# Shaping a minibinder against glycine cleavage system protein H

An asparagine on a strand of glycine cleavage system protein H, from Bdellovibrionales, offers its backbone for hydrogen bonding with a partner's main chain. Tyrosines, methionines and an isoleucine surround it, with acidic residues nearby. An 87-residue helical minibinder is modelled against this site.

Target sequence: MDDVITYMGYEWILSEEDGVITVGINDDGLDEFAEILSIALPEEDEIVTPDGICGELETDQGPMNLYSPLKGRVIEVNEAVVENPSLVLEDCYGDGWLFKIEADRVEDVERLARASSSDDDDSEEAPDDDQD

Starting binder sequence: SNKEVEELSNAVLRAMAFMPREITEKFVAIHRKYMERMEGLNEEEQRKELIKMYREMVELGEKYKGYEAVRKAMEISRELIKILEAQ

Modelled complex:
């Protein structure tokens, strides 16, 4: 949890190895609705762009856009949440993850981490990328 | 406080996610423009840019205030302007 990046106020981003990031919906995003009716994820191998809308959650409060935080290629999508959207509500940081992106440039992942981590006392992961 | 500004700023971003896609893209464009303009600015200069950003979001929202998500983003943006101007 403390190692995740907040993006656009409601997405969490987890930096994996080799420039791969995992994207999901954070607790604050889940507070905006009670039910997910369906989930439209990007396609595997889809090219995504910074701030580009690449998916959608259909919720009881209406459709909610999903963004990519950087330029890259979608390498994995969580088909389990498409089949059972309640997983997002039950375990948003674990089994409720949405998709993974291989960043075109590893420095873009580092930039996201620096923008997010200015005040985290427990942040031991990737500390050298945080020049603060 | 900086924490209050951060929380409300994130609430604007969450409201934007529930707008129709074409409207969301317009709000995101404003947000991205000002984030780029604030790079390298000192704290006082950044505060002034933030005020401009939220004023621009309120102005854009007037065109689309038939949508609940737009009205919510406008309401929070107006509160942010008040807080930032009081500093």
């Amino acid at each position: 949890m403390d190692d995740v990046i907040t993006y656009m106020g409601y997405e969490w981003i987890l930096s994996e190895e080799d420039g791969v990031i995992t994207v999901g919906i954070n607790d604050d995003g889940l507070d905006e609705f009670a039910e997910i009716l369906s989930i439209a994820l990007p396609e595997e191998d889809e090219i995504v762009t910074p701030d580009g809308i690449c998916g959608e959650l259909e919720t009881d409060q209406g459709p909610m856009n999903l963004y990519s935080p950087l330029k890259g290629r979608v390498i994995e999508v969580n088909e389990a949440v498409v089949e059972n959207p309640s997983l997002v509500l039950e375990d948003c940081y674990g089994d409720g993850w949405l998709f993974k992106i291989e960043a075109d440039r590893v420095e873009d992942v580092e930039r996201l981490a620096r923008a997010s981590s200015s005040d985290d006392d427990d942040s031991e992961e990737a500390p050298d990328d945080d020049q603060d | 406080s900086n924490k209050e500004v951060e929380e409300l700023s994130n609430a604007v971003l969450r409201a934007m996610a529930f707008m129709p896609r074409e409207i969301t893209e317009k709000f995101v464009a404003i947000h991205r423009k000002y984030m780029e303009r604030m790079e390298g600015l000192n704290e006082e200069e950044q505060r002034k840019e933030l005020i401009k950003m939220y004023r621009e979001m309120v102005e854009l929202g007037e065109k689309y205030k038939g949508y609940e998500a737009v009205r919510k983003a406008m309401e929070i943006s107006r509160e942010l302007i008040k807080i930032l101007e009081a500093q």

At the start, the binder's first helix meets that asparagine, target Asn65, along with target Tyr10, Glu32 and Met64. Its second helix lies against target Asp51, Ile53 and Tyr67. All structures and binding effects here come from computed models of the complex, with nothing measured. Each variant is built on the current lead, the best design so far, and compared with it. Residues belong to the binder unless marked as the target's.

1. Threonine in place of Ala17 is predicted to diminish binding greatly. The alanine, on the first helix, nestles against target Tyr10 and Met64 while its backbone hydrogen-bonds to target Asn65. With threonine, the binder cannot be placed reliably. A branched side chain may be too bulky where the backbones come so close.

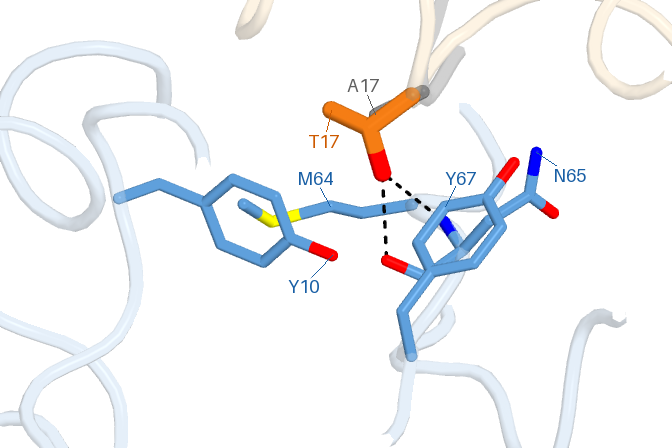
Threonine in place of Ala17 near target Tyr10, Met64, Asn65 and Tyr67, with the old side chain gray, the new one orange and target residues blue. Here and below, any dashes link polar atoms that lie close in one sampled model; a bond that most other predictions lack is treated as absent in the text.

2. Aspartate in place of Thr24 gives a far better predicted binder. This second-helix position still rests on target Ile53 and Tyr67, but its hydrogen bond moves from target Asn65 to that tyrosine. A carboxylate is a good acceptor for a tyrosine hydroxyl, which plausibly explains the gain. This variant becomes the current lead.

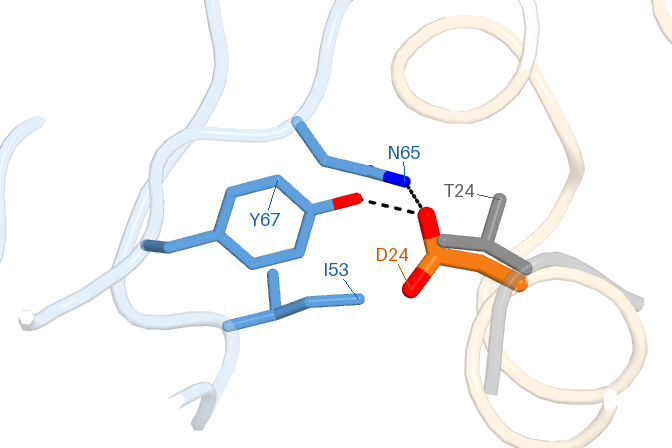
Aspartate in place of Thr24, beside target Ile53, Asn65 and Tyr67.

3. With glutamine in place of both Arg14 and Arg32, and tyrosine in place of Phe18, predicted binding is much weaker. Arg14 lies across target Gly9, Tyr10 and Asp28 and forms a salt bridge with target Glu32, whereas glutamine keeps only the tyrosine contact. Position 18 also loses touch with target Glu32, and position 32 trades its salt bridge to target Asp51 for hydrogen bonds. Lost charge pairing is a likely cause, though no replacement is tested alone.

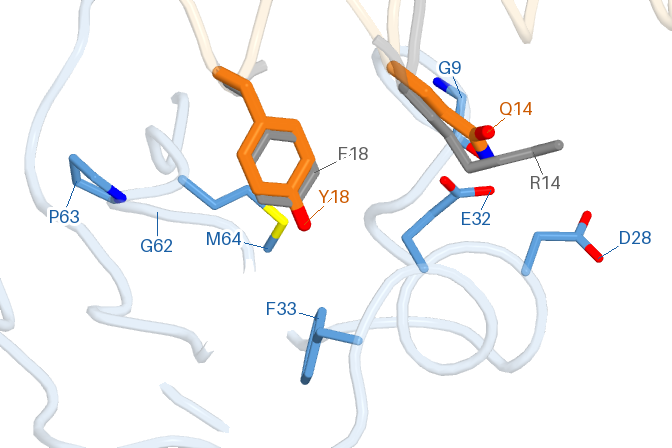
Tyrosine in place of Phe18 and glutamine in place of Arg14, near target Asp28, Glu32 and Met64.

4. Leucine in place of both Ser1 and Asn2, with isoleucine in place of Leu13, makes a far poorer predicted binder. The first two positions have no stable target contact before or after. Isoleucine still meets target Met8, while neighbouring Arg14 slips off target Gly9. These small changes hardly explain so large a drop.

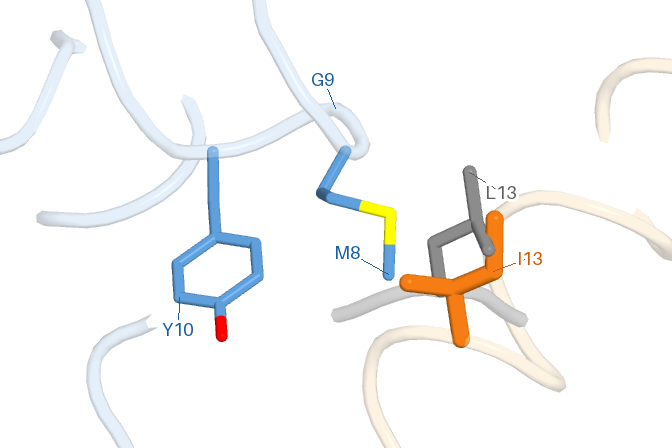
Isoleucine in place of Leu13, with target Met8, Gly9 and Tyr10.

5. The variant with lysine in place of Asn2, phenylalanine in place of Arg21 and leucine in place of Lys72 is expected to be a much weaker binder. Lys2 only grazes target Asp120 and Ser123, and position 21 stays against target Ile53, although Asp24 loses its contact there. On the fourth helix, leucine gives up the salt bridge from Lys72 to target Glu32, which may contribute to the decline.

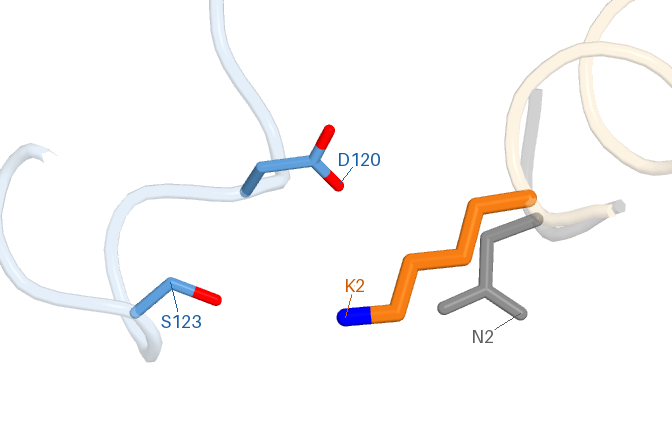
Lysine in place of Asn2 near target Asp120 and Ser123, with the old binder overlaid on the new pose.

6. Lysine in place of Glu6 leaves predicted binding about the same. The glutamate, on the first helix, has no lasting partner, while lysine touches target Asp119 and hydrogen-bonds to its backbone. An added contact need not bring a gain, and the current lead keeps Glu6.

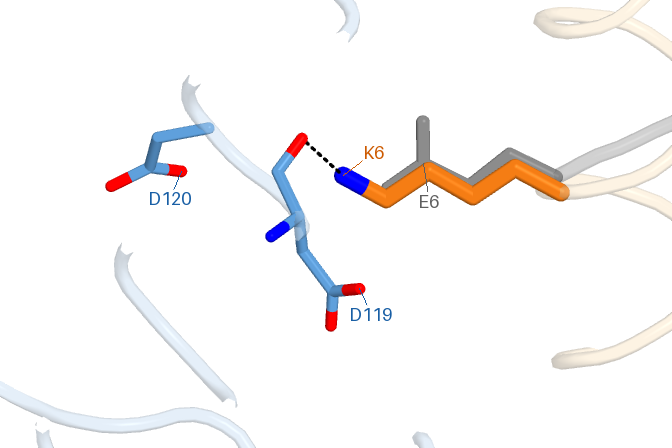
Lysine in place of Glu6, beside target Asp119 and Asp120.

7. Histidine in place of Arg32 is predicted to diminish binding. The salt bridge from this second-helix position to target Asp51 becomes a simple hydrogen bond. Histidine is shorter and mostly neutral, so the result suggests that this aspartate prefers a long, positively charged partner.

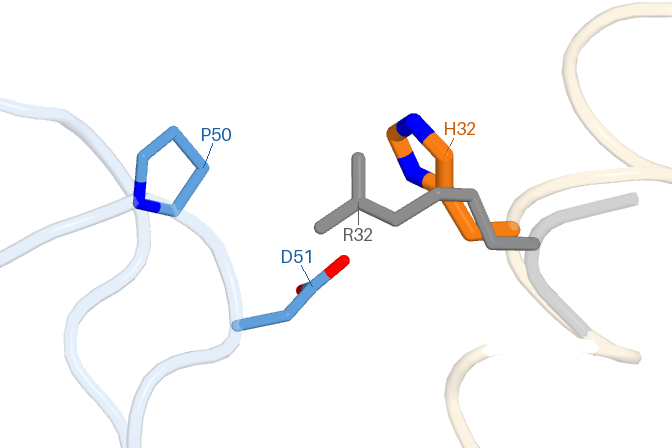
Histidine in place of Arg32, with target Pro50 and Asp51.

8. With arginine in place of Ser1, predicted binding is weaker. Neither residue at the binder's amino terminus holds a consistent contact with the target, so the contacts leave this loss unexplained.

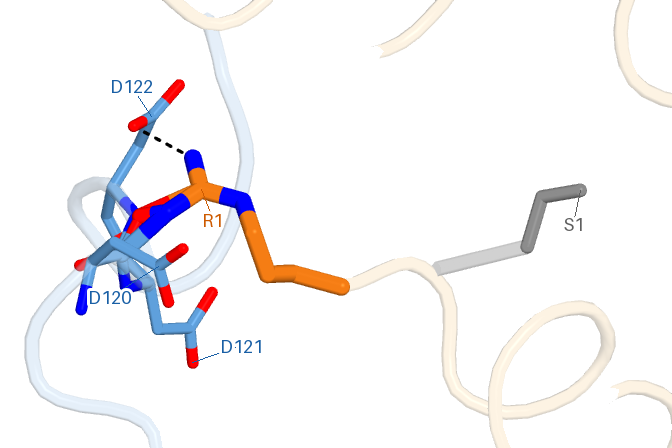
Arginine in place of Ser1, with target Asp120, Asp121 and Asp122 and the old binder superimposed on the new pose.

9. Lysine in place of Val28 makes little difference to predicted binding. Valine, on the second helix, sits against target Asp51 and Tyr67. Lysine keeps the tyrosine contact, leaves the aspartate, reaches target Met8 and hydrogen-bonds to the backbone of target Pro50. The gains and losses may cancel, and the replacement is not kept.

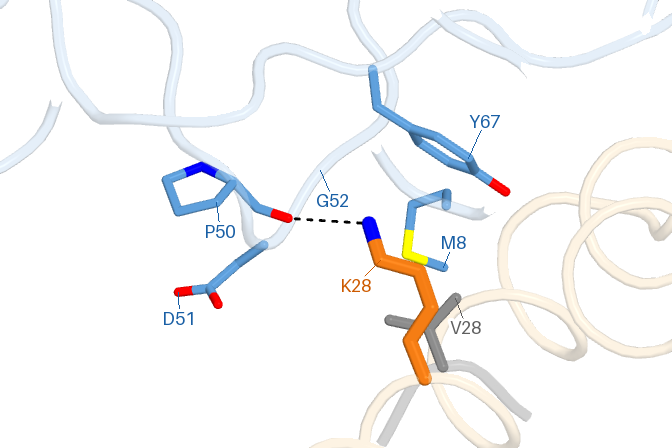
Lysine in place of Val28, among target Met8, Pro50, Asp51 and Tyr67.

10. Serine in place of Asp24 yields a poorer predicted binder. Serine retains the hydrogen bond to target Tyr67 but no longer packs against that ring or target Ile53. Since the original threonine offers the packing without this bond, aspartate's advantage may lie in supplying both.

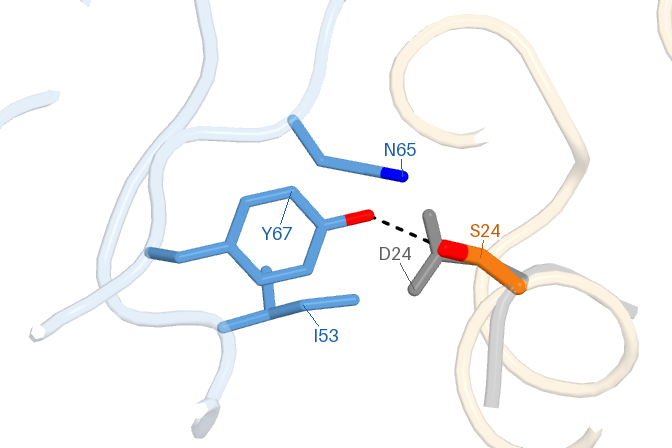
Serine in place of Asp24, beside target Ile53, Asn65 and Tyr67.

11. Glycine in place of Ala17 is predicted to boost binding. Contacts with target Tyr10 and Met64 disappear, and Glu6 moves near the like-charged target Asp119, but the backbone bonding to target Asn65 persists. Together with the threonine result, this suggests that less bulk lets the main chain settle more comfortably against the strand. Gly17 joins Asp24 in the current lead.

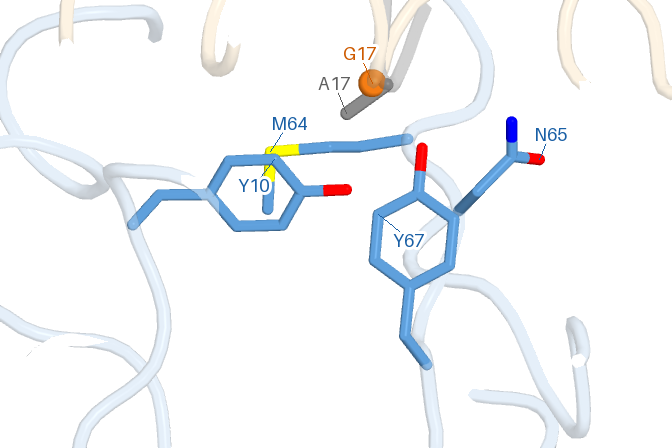
Glycine in place of Ala17, with target Tyr10, Met64, Asn65 and Tyr67.

12. With leucine in place of Glu6, serine in place of Arg14 and glutamate in place of Asp24, predicted binding is far weaker. The binder adopts a different pose. Leucine removes the like-charge approach to target Asp119, but Ser14 loses the salt bridge to target Glu32 and merely brushes target Thr6, Met8 and Gly9. Glu24 keeps target Tyr67 while exchanging target Ile53 for target Met8 and Tyr10. Either of the last two replacements could unseat the binder.

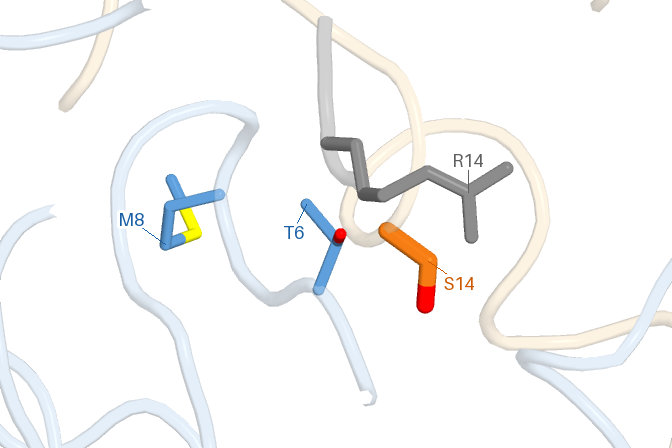
Serine in place of Arg14 near target Thr6 and Met8, with the old binder laid over the new pose.

13. Tyrosine in place of Asn2, isoleucine in place of Val28 and glutamate in place of Lys82 together give a better predicted binder. Tyr2 skims target Asp122, and position 82 has no regular contact either way. Ile28 keeps target Tyr67 but leaves target Asp51. Elsewhere, Asp24 adds a hydrogen bond to target Asn65, Glu25 settles onto target Gly52 and Ile53, and Glu6 draws away from target Asp119. The second helix seems better seated, though no single replacement can take the credit. All three enter the current lead.

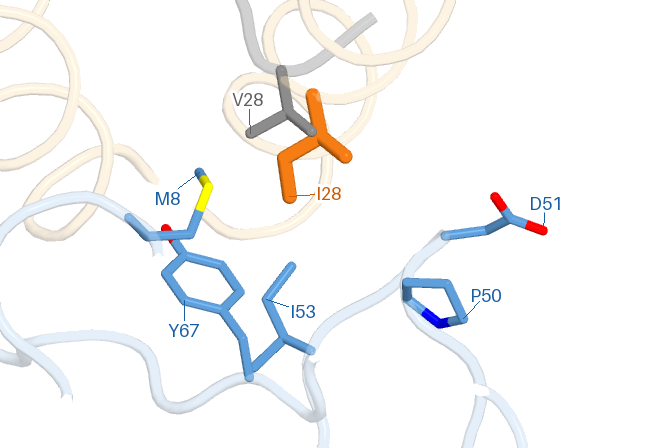
Isoleucine in place of Val28, among target Met8, Asp51, Ile53 and Tyr67.

14. Tryptophan in place of Tyr2, histidine in place of Asn10 and isoleucine in place of Arg21 are predicted to diminish binding sharply. Trp2 scarcely reaches target Gln131, position 10 loosens against target Gly9, and position 21 still meets target Ile53. The pose shifts, bringing Ile28 onto target Asp51 but pulling Glu25 off target Gly52 and Ile53, and Arg32 off target Pro50. Disturbed seating of the second helix may be responsible.

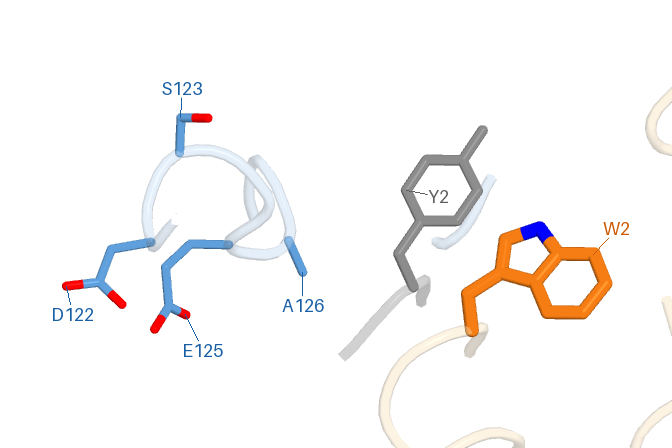
Tryptophan in place of Tyr2, with target Asp122, Ser123, Glu125 and Ala126.

15. With tryptophan in place of Arg14, arginine in place of Met19 and valine in place of Glu25, the design is expected to be a far weaker binder. No dependable arrangement of the complex emerges, so the new contacts are unknown. In the current lead, Arg14 pairs with target Glu32, the backbone of loop residue Met19 bonds to target Asn65, and Glu25 rests on target Gly52 and Ile53. Disrupting any of these could matter.

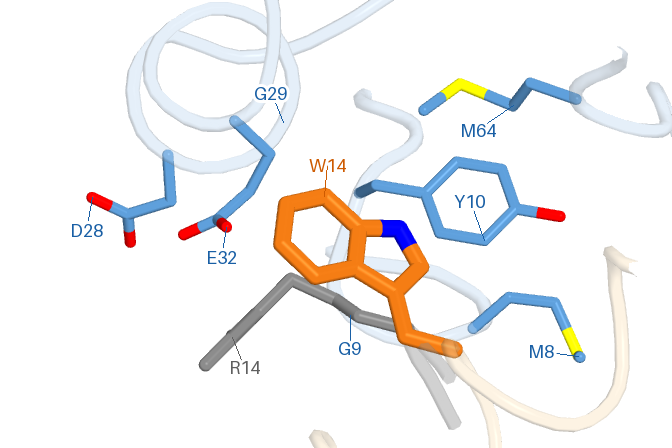
Tryptophan in place of Arg14, near target Gly9, Tyr10, Asp28 and Glu32.

16. Leucine in place of Met19, lysine in place of Arg32 and glutamine in place of Glu39 produce a much poorer predicted binder. Position 19 loses its backbone bond to target Asn65, and position 39, also in a loop, loses a salt bridge to target Arg111. Lys32 touches target Asp51 without forming a salt bridge, hinting that charge alone may not suffice. The pose also shifts, and the individual effects cannot be separated.

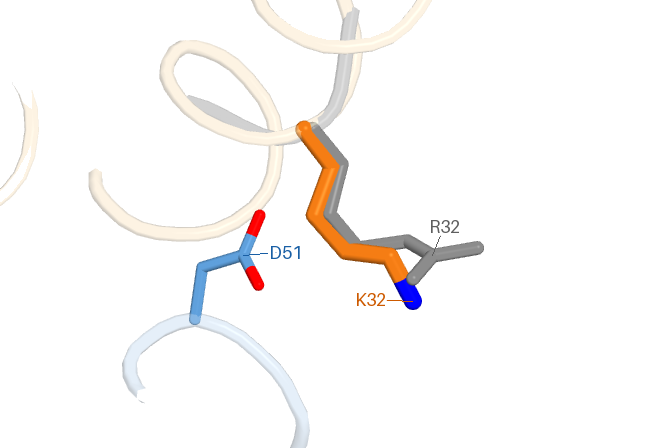
Lysine in place of Arg32 beside target Asp51, with the old binder overlaid on the new pose.

The best design overall is variant 13, which carries Tyr2, Gly17, Asp24, Ile28 and Glu82. Its interface is modelled with confidence, and its predicted binding is far stronger than that of the starting design.

Final binder sequence: SYKEVEELSNAVLRAMGFMPREIDEKFIAIHRKYMERMEGLNEEEQRKELIKMYREMVELGEKYKGYEAVRKAMEISRELIEILEAQ

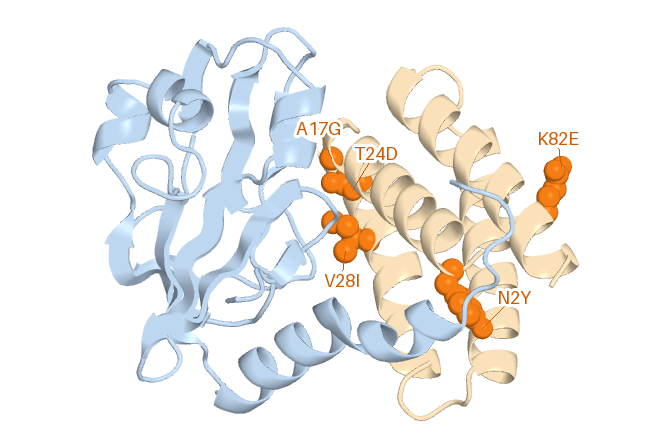
The whole final complex, with the target pale blue, the binder pale orange and side chains that differ from the start as orange spheres.

Against this target, the predictions favor a binder whose backbone at positions 17 and 19 hydrogen-bonds to target Asn65, with glycine at 17. They also favor aspartate at 24, lying against target Ile53 and bonding to target Tyr67, and arginine at 32, paired with target Asp51. Single replacements support these three side-chain choices.

Combined replacements point, less directly, to keeping positively charged Arg14 and Lys72 beside target Glu32, and acidic Glu39 beside target Arg111. In the favored pose, hydrophobic Leu13, Phe18 and Ile28 cover target Met8, Met64 and Tyr67 respectively, and Glu25 rests on target Gly52 and Ile53. The predictions argue against adding bulk at 17, shrinking the side chain at 24 or giving up the salt bridges, and they show no benefit from extra positive charge near the binder's amino terminus.